# A nanobody against a Vibrio pilus chaperone, change by change

An arginine on a strand of the target, a pili assembly chaperone N-terminal domain-containing protein from Vibrio, drew side chains from all three binding loops of the starting nanobody. Every structure and binding outcome described here came from a computational prediction, and none was measured in an experiment.

Target sequence: MKTTILIFSLLLHHVAAFCYEITPMYQEMQEFGRKALTSYTINNTQDRSLPVEVVVYDVTYDETGEVLTLNEDSFLILPPQIMVNPLSSQKIRVRYIPSDALTTTKLYRIEFNELEVKGQEDKESKIKTLLSFSTLAFVSPNALEPTMKTSLKDNNIIVVENTSKVLVNLLQSVFELQTSDGKKDLPWNEIDTKTSGYLMPGATAHYPIPTILGNVSGISVKQEK

Starting nanobody: EVQLLESGGGEVQPGGSLRLSCAASGFTGITIEEHWYRQAPGKQREWVSTITENGRTGYASSVKGRFTISRDNAKNTLYLQMSSLRAEDTAVYYCAKLVWDPEADDFKDYWGQGTLVTVKP

Co-folded model of the target and the binder:
């Protein structure tokens, strides 16, 4: 009698307990039409009112990393004053306001900042923490289509290059790999769980192939559903 | 009652021109965007062009350089000037209006019933 030991990989889900939550953390938007509109949900898990301010930044990069520049003009945010009732959720509506025509995907941070409530006093010394959430919004021109080039490096690294002027979203991508055992389908979320799966124009990503697949000689990509 | 009424559709030879109109009435909210969409038989509705409240315009790549969106605020009318028409431009053309409704605290889309444009093969 052989005893088969089945070893399950346990994925530990860490639920961070916040005083409030913002969803989603990523937004794919377009300059015009319905995709120029989106929404956020603020979920206030506290038993007190939650005042929130929204601040928008342009995102650029230099040699030191991400550079944020205050932007007061590119988004309409409604309601203009946000007070979320205790133990309640509120939808925040957001519209992109076009100005100069985009030729490529532009990146913004939309930040939600808890405000301090005036007039609350604490007679005991306590540490007060105000939470902020910094979301990403990608705004793409409507007229341009995403394109990408996939290849293999050293027969064990998937290389994906965004060859277009608009955002590439890999979350729904399935890689078709040619292995010694035939063709295998590998959804992107089985390759990488550490990055967002968004690839800005001109960027290149590298994903190691699991060694259990053996030698891989060819690759193509298809969109799921 | 809110209405969008398209007109100006018809038959045209390849290389021809048409001007579509969309008359708007009964709107009480704040107009944000005005659009043209089209739907060819057996295909999904596709975006054609947009004009914003501040006059910015956008076009689908398939029509850029051939179609021009404009509006006349005095007549409350949206236009699509189409030139160099091709057989693949054959579709029902819809105007649409994106409005901020402060009483509903929400954005609303309004659509016309469409006007048929046929470009002979």
């Amino acid at each position: 009698m052989k005893t088969t030991i089945l070893i399950f990989s346990l994925l530990l889900h860490h639920v961070a307990a916040f005083c409030y939550e913002i969803t989603p953390m990523y937004q794919e938007m377009q300059e015009f039409g319905r995709k120029a509109l989106t929404s956020y949900t603020i979920n206030n898990t506290q038993d007190r009112s939650l005042p929130v301010e929204v601040v928008v930044y342009d995102v650029t990069y230099d040699e030191t990393g991400e550079v944020l520049t205050l932007n007061e003009d590119s988004f309409l945010i409604l309601p203009p004053q946000i007070m979320v009732n205790p133990l309640s959720s509120q939808k925040i509506r957001v519209r992109y306001i076009p100005s100069d025509a985009l030729t490529t995907t532009k990146l913004y941070r939309i930040e939600f900042n808890e405000l301090e409530v005036k007039g609350q006093e604490d007679k005991e010394s306590k540490i007060k923490t105000l939470l902020s959430f910094s979301t990403l919004a990608f705004v793409s021109p409507n007229a341009l289509e995403p394109t990408m080039k996939t290849s293999l490096k050293d027969n064990n690294i998937i290389v994906v290059e965004n060859t277009s002027k608009v955002l590439v979203n890999l979350l729904q991508s399935v890689f078709e790999l040619q292995t010694s055992d035939g063709k295998k389908d590998l959804p992107w979320n089985e390759i990488d769980t550490k990055t967002s799966g968004y690839l800005m124009p001109g960027a290149t990503a590298h994903y190691p192939i699991p060694t259990i697949l053996g030698n891989v000689s060819g690759i193509s990509v298809k969109q799921e559903k | 009652e809110v209405q969008l009424l398209e007109s100006g559709g018809g038959e045209v030879q390849p290389g021809g021109s048409l001007r579509l109109s969309c008359a708007a009435s009964g709107f009480t909210g704040i107009t944000i965007e005005e659009h043209w969409y089209r739907q060819a038989p057996g295909k999904q509705r596709e975006w054609v062009s947009t004009i914003t409240e501040n006059g910015r315009t956008g076009y689908a790549s398939s029509v850029k350089g051939r179609f021009t969106i404009s509006r006349d605020n005095a007549k409350n009318t949206l236009y699509l000037q189409m030139s160099s028409l091709r057989a693949e431009d054959t579709a029902v053309y819809y105007c649409a209006k994106l409005v901020w409704d402060p009483e509903a605290d929400d954005f609303k889309d309004y659509w016309g019933q469409g006007t048929l444009v046929t470009v002979k093969p």

Residues are numbered sequentially along each chain, without an antibody scheme. The arginine, target R95, formed salt bridges with binder E33 and E53 and lay against binder I32 and F107. Target F32 met binder W47, T50 and T52, while CDR3 covered target L37 and L78 and paired acidic residues with target R34 and R93.

## D105E

D105E in CDR3 left predicted affinity about where it started. The aspartate only grazed target R93, and so did the glutamate. An extra methylene brought no new interaction, and the starting design remained the current lead.

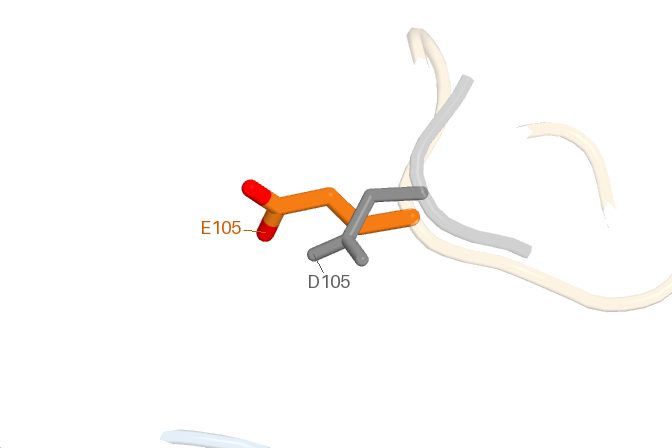
D105E is shown with the old side chain in gray and the new in orange; target residues, blue in close-ups, are too distant to appear here. Dashes in these pictures mark polar contacts in a single prediction; the text counts only contacts that most of the models share.

## D105Y

D105Y was predicted to stabilize the complex greatly. Where the aspartate had brushed target R93, the tyrosine rested on target L78 and P79 and made a backbone hydrogen bond to R93. Binder W100 also gained contact with R93.

Leucine and proline offer a nonpolar surface, which probably suited an aromatic ring better than either acid. This mutant became the current lead.

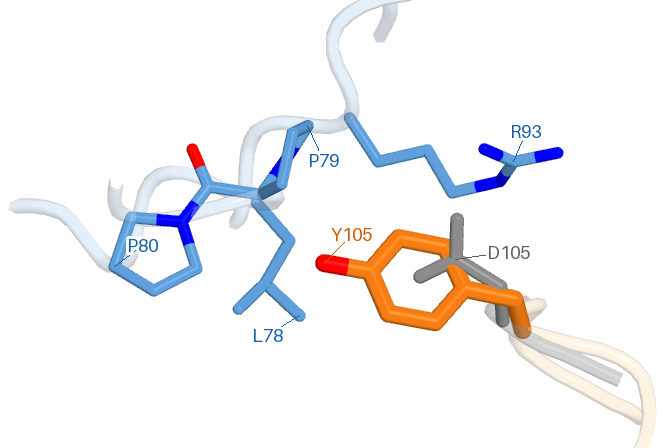
D105Y is shown with target L78, P79, P80 and R93.

## E53W

With E53W in CDR2, predicted affinity decreased sharply. The glutamate had formed a salt bridge with target R95, whereas the mutant could not be placed reliably on the target. Tryptophan can stack against arginine, but here the lost charge, the added bulk or both presumably outweighed that possibility. E53 was kept.

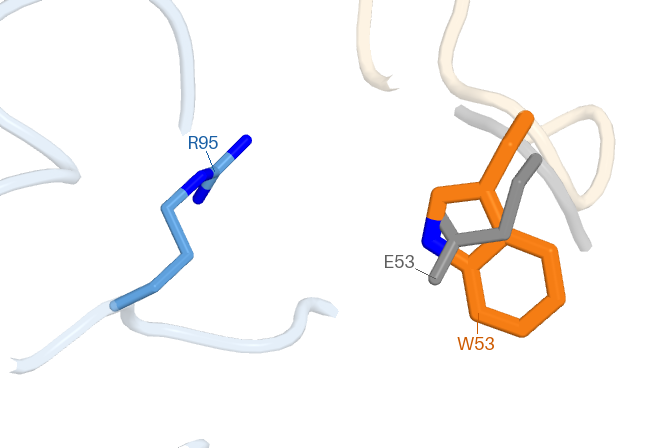
E53W is shown with target R95.

## F107M

F107M in CDR3 made a far poorer predicted binder. The phenylalanine had sat against target L37, and with methionine no dependable binding arrangement emerged. Both residues are hydrophobic, but a flexible chain may be a poor substitute for a broad, rigid ring. The change was dropped.

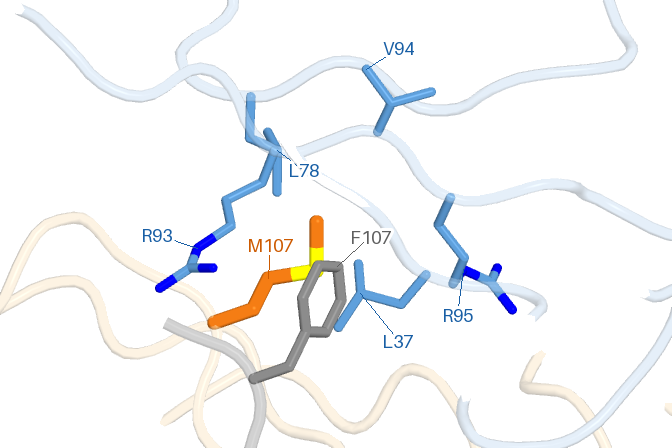
F107M is shown with target L37, L78, R93, V94 and R95.

## L98I

Predicted affinity increased with L98I in CDR3. Leucine and isoleucine both lay against target L37, so the contacts did not explain the gain. Isoleucine branches closer to the backbone, which may have improved the fit or steadied the base of the loop. L98I joined D105Y in the current lead.

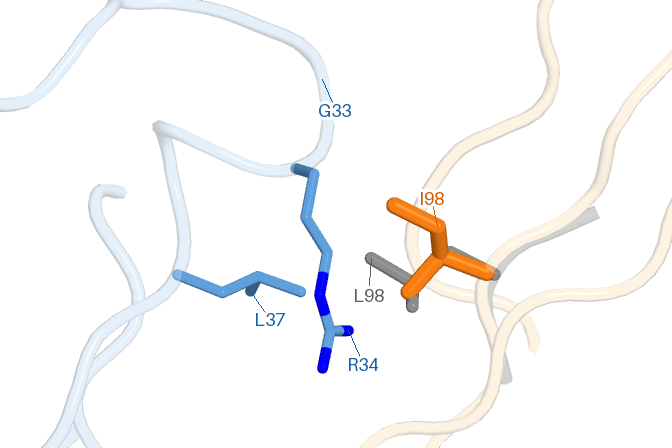
L98I is shown with target G33, R34 and L37.

## F107I

F107I was predicted to destabilize the complex severely. In the current lead, the ring touched target L37, R93 and R95; the isoleucine mutant found no convincing position on the target. Together with F107M, this suggested that hydrophobicity alone was insufficient, and that a flat aromatic face suited the space among the leucine and arginines.

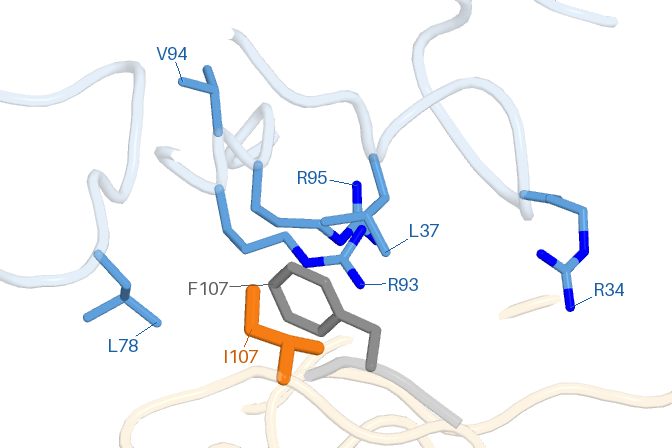
F107I is shown with target R34, L37, L78 and R93 to R95.

## T50Y

T50Y in CDR2 caused a large fall in predicted affinity. The small threonine had nestled against target F32, but with tyrosine the placement of the nanobody became uncertain. Binder W47 and T52 already bordered F32, so there may have been no room for another ring. T50 stayed.

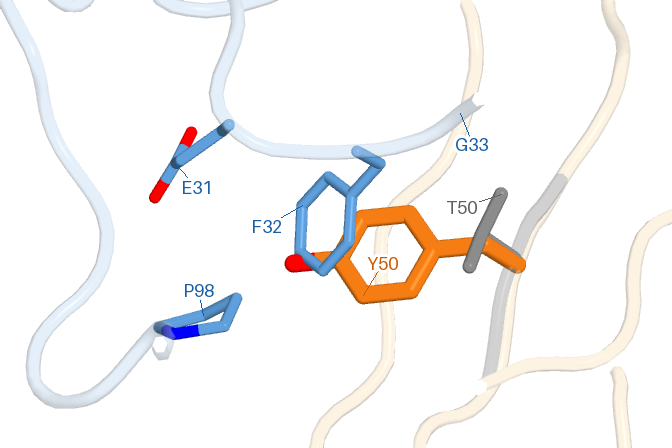
T50Y, laid onto the earlier design's pose, is shown with target E31, F32, G33 and P98.

## D106E

The CDR3 mutant D106E was about as good a predicted binder as the current lead. Aspartate formed a salt bridge with target R93, and the longer glutamate reached both K91 and R93. An extra ion pair can bring little when it costs hydration and side-chain freedom, as may have happened here. The change was not retained.

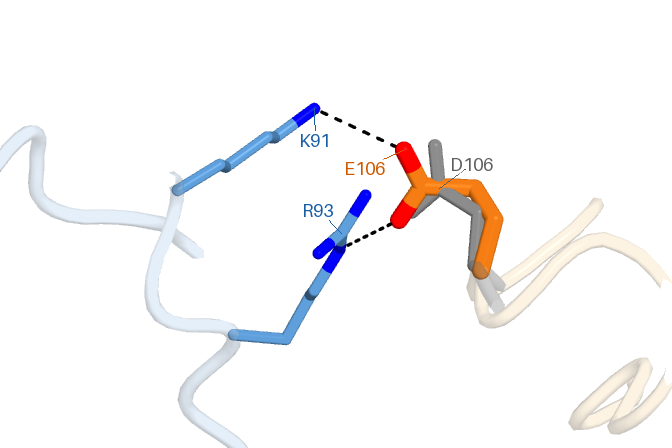
D106E is shown with target K91 and R93.

## I32L and T57I

Together, I32L in CDR1 and T57I in CDR2 gave a better predicted binder. Binder residue 32 leaned on target R95 before and after, while residue 57 still only skimmed target F32.

The contacts shifted elsewhere. Binder E33 recovered its starting salt bridge with target R95, W47 reached target A143, and N54 hydrogen-bonded to the backbone of target P98, while binder T52 lost contact with P98. A subtle resettling of the interface may explain the gain, though neither change was tested alone. Both entered the current lead.

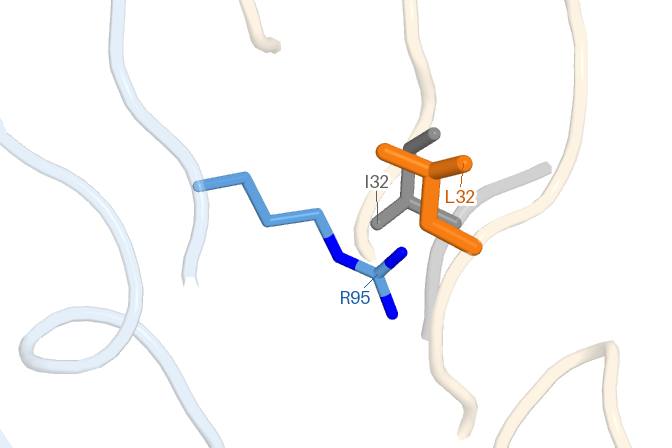
I32L is shown with target R95.

## N54M and R56T

Combining N54M and R56T in CDR2 had little effect on predicted affinity. Methionine gave up the asparagine's hydrogen bond to the backbone of target P98 and found no lasting partner. Threonine kept the arginine's contacts with target P98 and S99, added F32, and bonded to the backbone of P98 instead of S99. Binder T52 also returned to P98. Gains and losses may have cancelled, and neither change was kept.

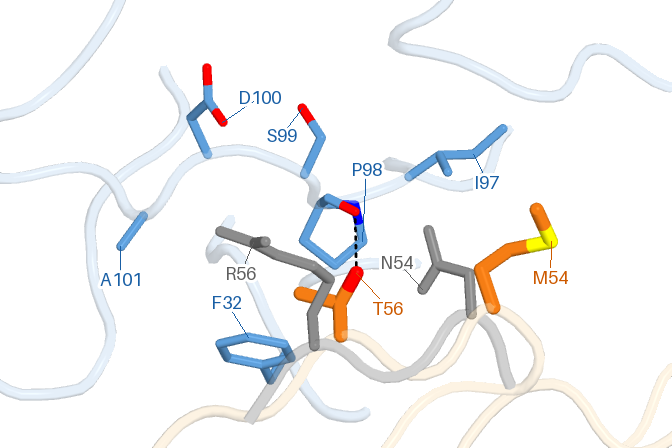
N54M and R56T are shown with target F32 and I97 to A101.

## D106E with L32 and I57 present

D106E, repeated on the updated lead, again left the predicted stability of the complex essentially unchanged. As before, glutamate added a salt bridge with target K91 to the one with R93. In both backgrounds the extra contact brought no clear benefit, and D106 remained.

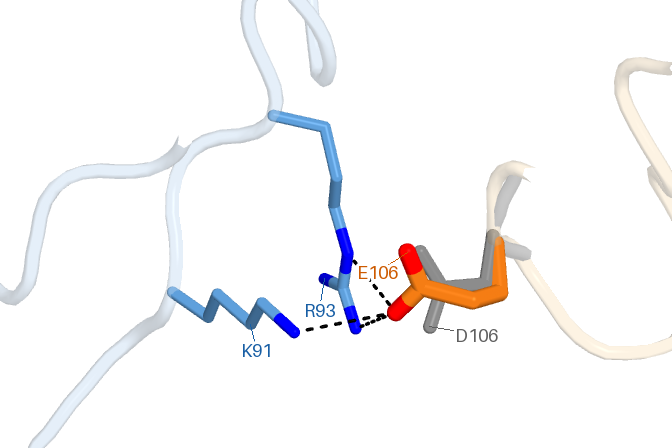
D106E in this background is shown with target K91 and R93.

## T50Q

Predicted affinity dropped steeply with T50Q. Glutamine preserved the threonine's contact with target F32 and added a hydrogen bond to the backbone of target G33. However, binder E33 lost its own bond to that backbone and its contact with F32, and binder W47 parted from target A143.

New contacts from binder H35 to target G33 and from binder T52 to target P98 did not appear to compensate. Like tyrosine, glutamine was probably too large for this position, and it was discarded.

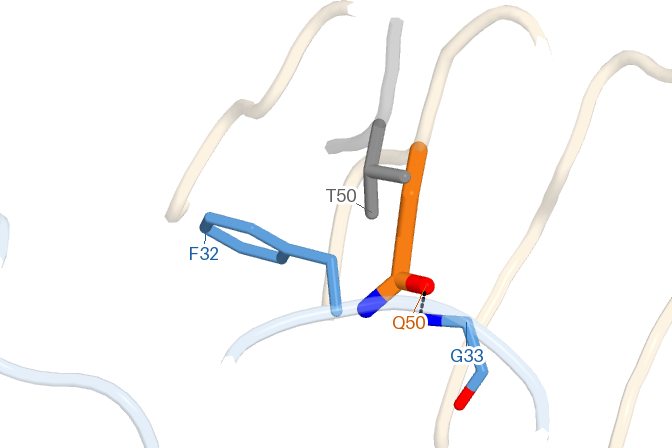
T50Q is shown with target F32 and G33.

## N54H

N54H was predicted neither to stabilize nor to destabilize the complex appreciably. Histidine lost the hydrogen bond to the backbone of target P98 and only brushed I97. Meanwhile binder T52 met P98, and binder R56 gained a salt bridge with target E31 and contact with F32. The loop seemed able to trade one set of contacts for another, and the current lead stood.

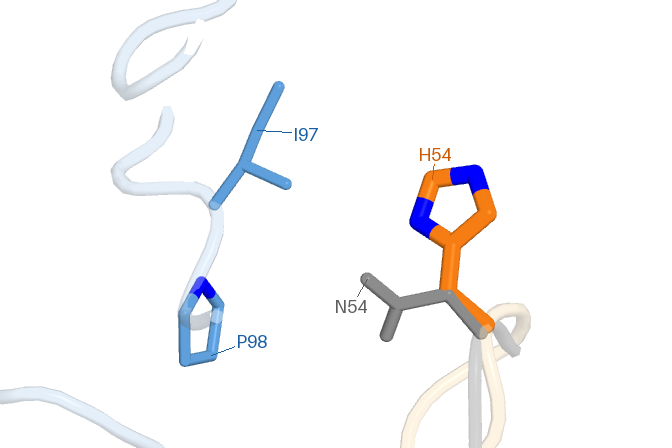
N54H is shown with target I97 and P98.

## W100V and D106E

Pairing W100V with D106E in CDR3 produced a poorer predicted binder. Tryptophan had covered target L78, which valine scarcely reached, while residue 106 kept its salt bridge with target R93. Binder H35, T52 and Y105 gained contacts with target G33, P98 and P80, respectively, and binder E33, W47 and I98 lost theirs with target F32, A143 and G33.

Because D106E alone had been neutral on the same lead, the smaller side chain at position 100 was the likelier cause. The pair was set aside.

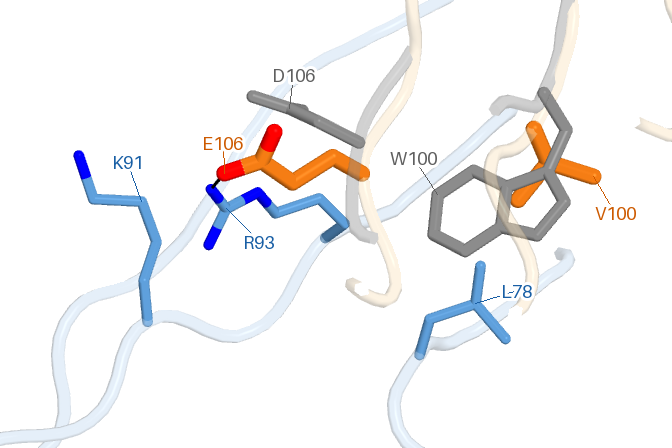
W100V and D106E are shown with target L78, K91 and R93.

## E33Q and E53D

Predicted affinity held roughly steady with E33Q in CDR1 and E53D in CDR2. Glutamine lay against target G33 and kept the bond to its backbone, but lost the F32 contact and the R95 salt bridge. Aspartate at position 53 still paired with R95.

Binder H35, T52 and I98 picked up target G33, P98 and R34, respectively, while I98 left G33 and binder W47 and S61 let go of target A143. One acid facing R95 appeared sufficient in this combination, which was not carried forward.

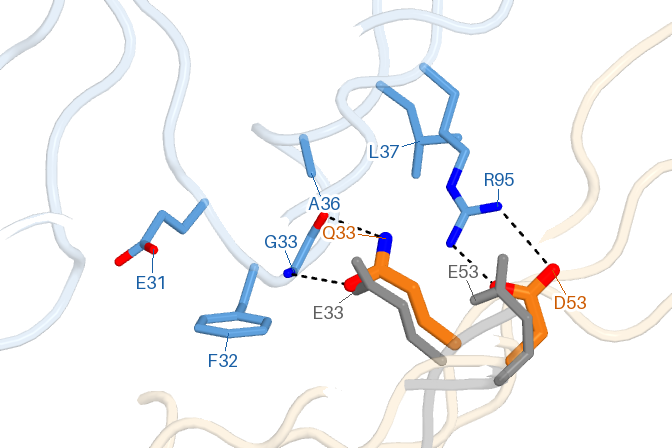
E33Q and E53D are shown with target E31, F32, G33, A36, L37 and R95.

## The final design and what this target wants

The best design carried I32L, T57I, L98I and D105Y. It was a far better predicted binder than the start, with a confidently modelled interface.

Final nanobody: EVQLLESGGGEVQPGGSLRLSCAASGFTGITLEEHWYRQAPGKQREWVSTITENGRIGYASSVKGRFTISRDNAKNTLYLQMSSLRAEDTAVYYCAKIVWDPEAYDFKDYWGQGTLVTVKP

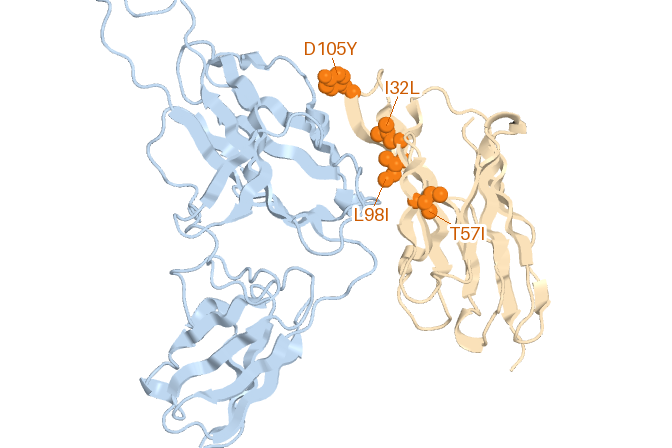
The final complex is shown with the target in pale blue, the binder in pale orange and the side chains that differ from the start as orange spheres.

The predictions favored aromatic residues in CDR3: Y105 over target L78 and P79, W100 on L78, and F107 among L37, R93 and R95. They also preferred isoleucine at binder position 98 beside target L37, a small threonine at 50 against target F32, and binder L32 and I57 as a pair. Target R95 was well served by an acid at binder position 53, and the backbone of target G33 by a hydrogen-bonding side chain at binder position 33.

The predictions disfavored methionine or isoleucine at binder position 107, larger residues at 50, tryptophan at 53 and, probably, a small residue at 100. Lengthening the acids at 105 or 106, or reshuffling the contacts of 54 and 56, brought no clear predicted gain.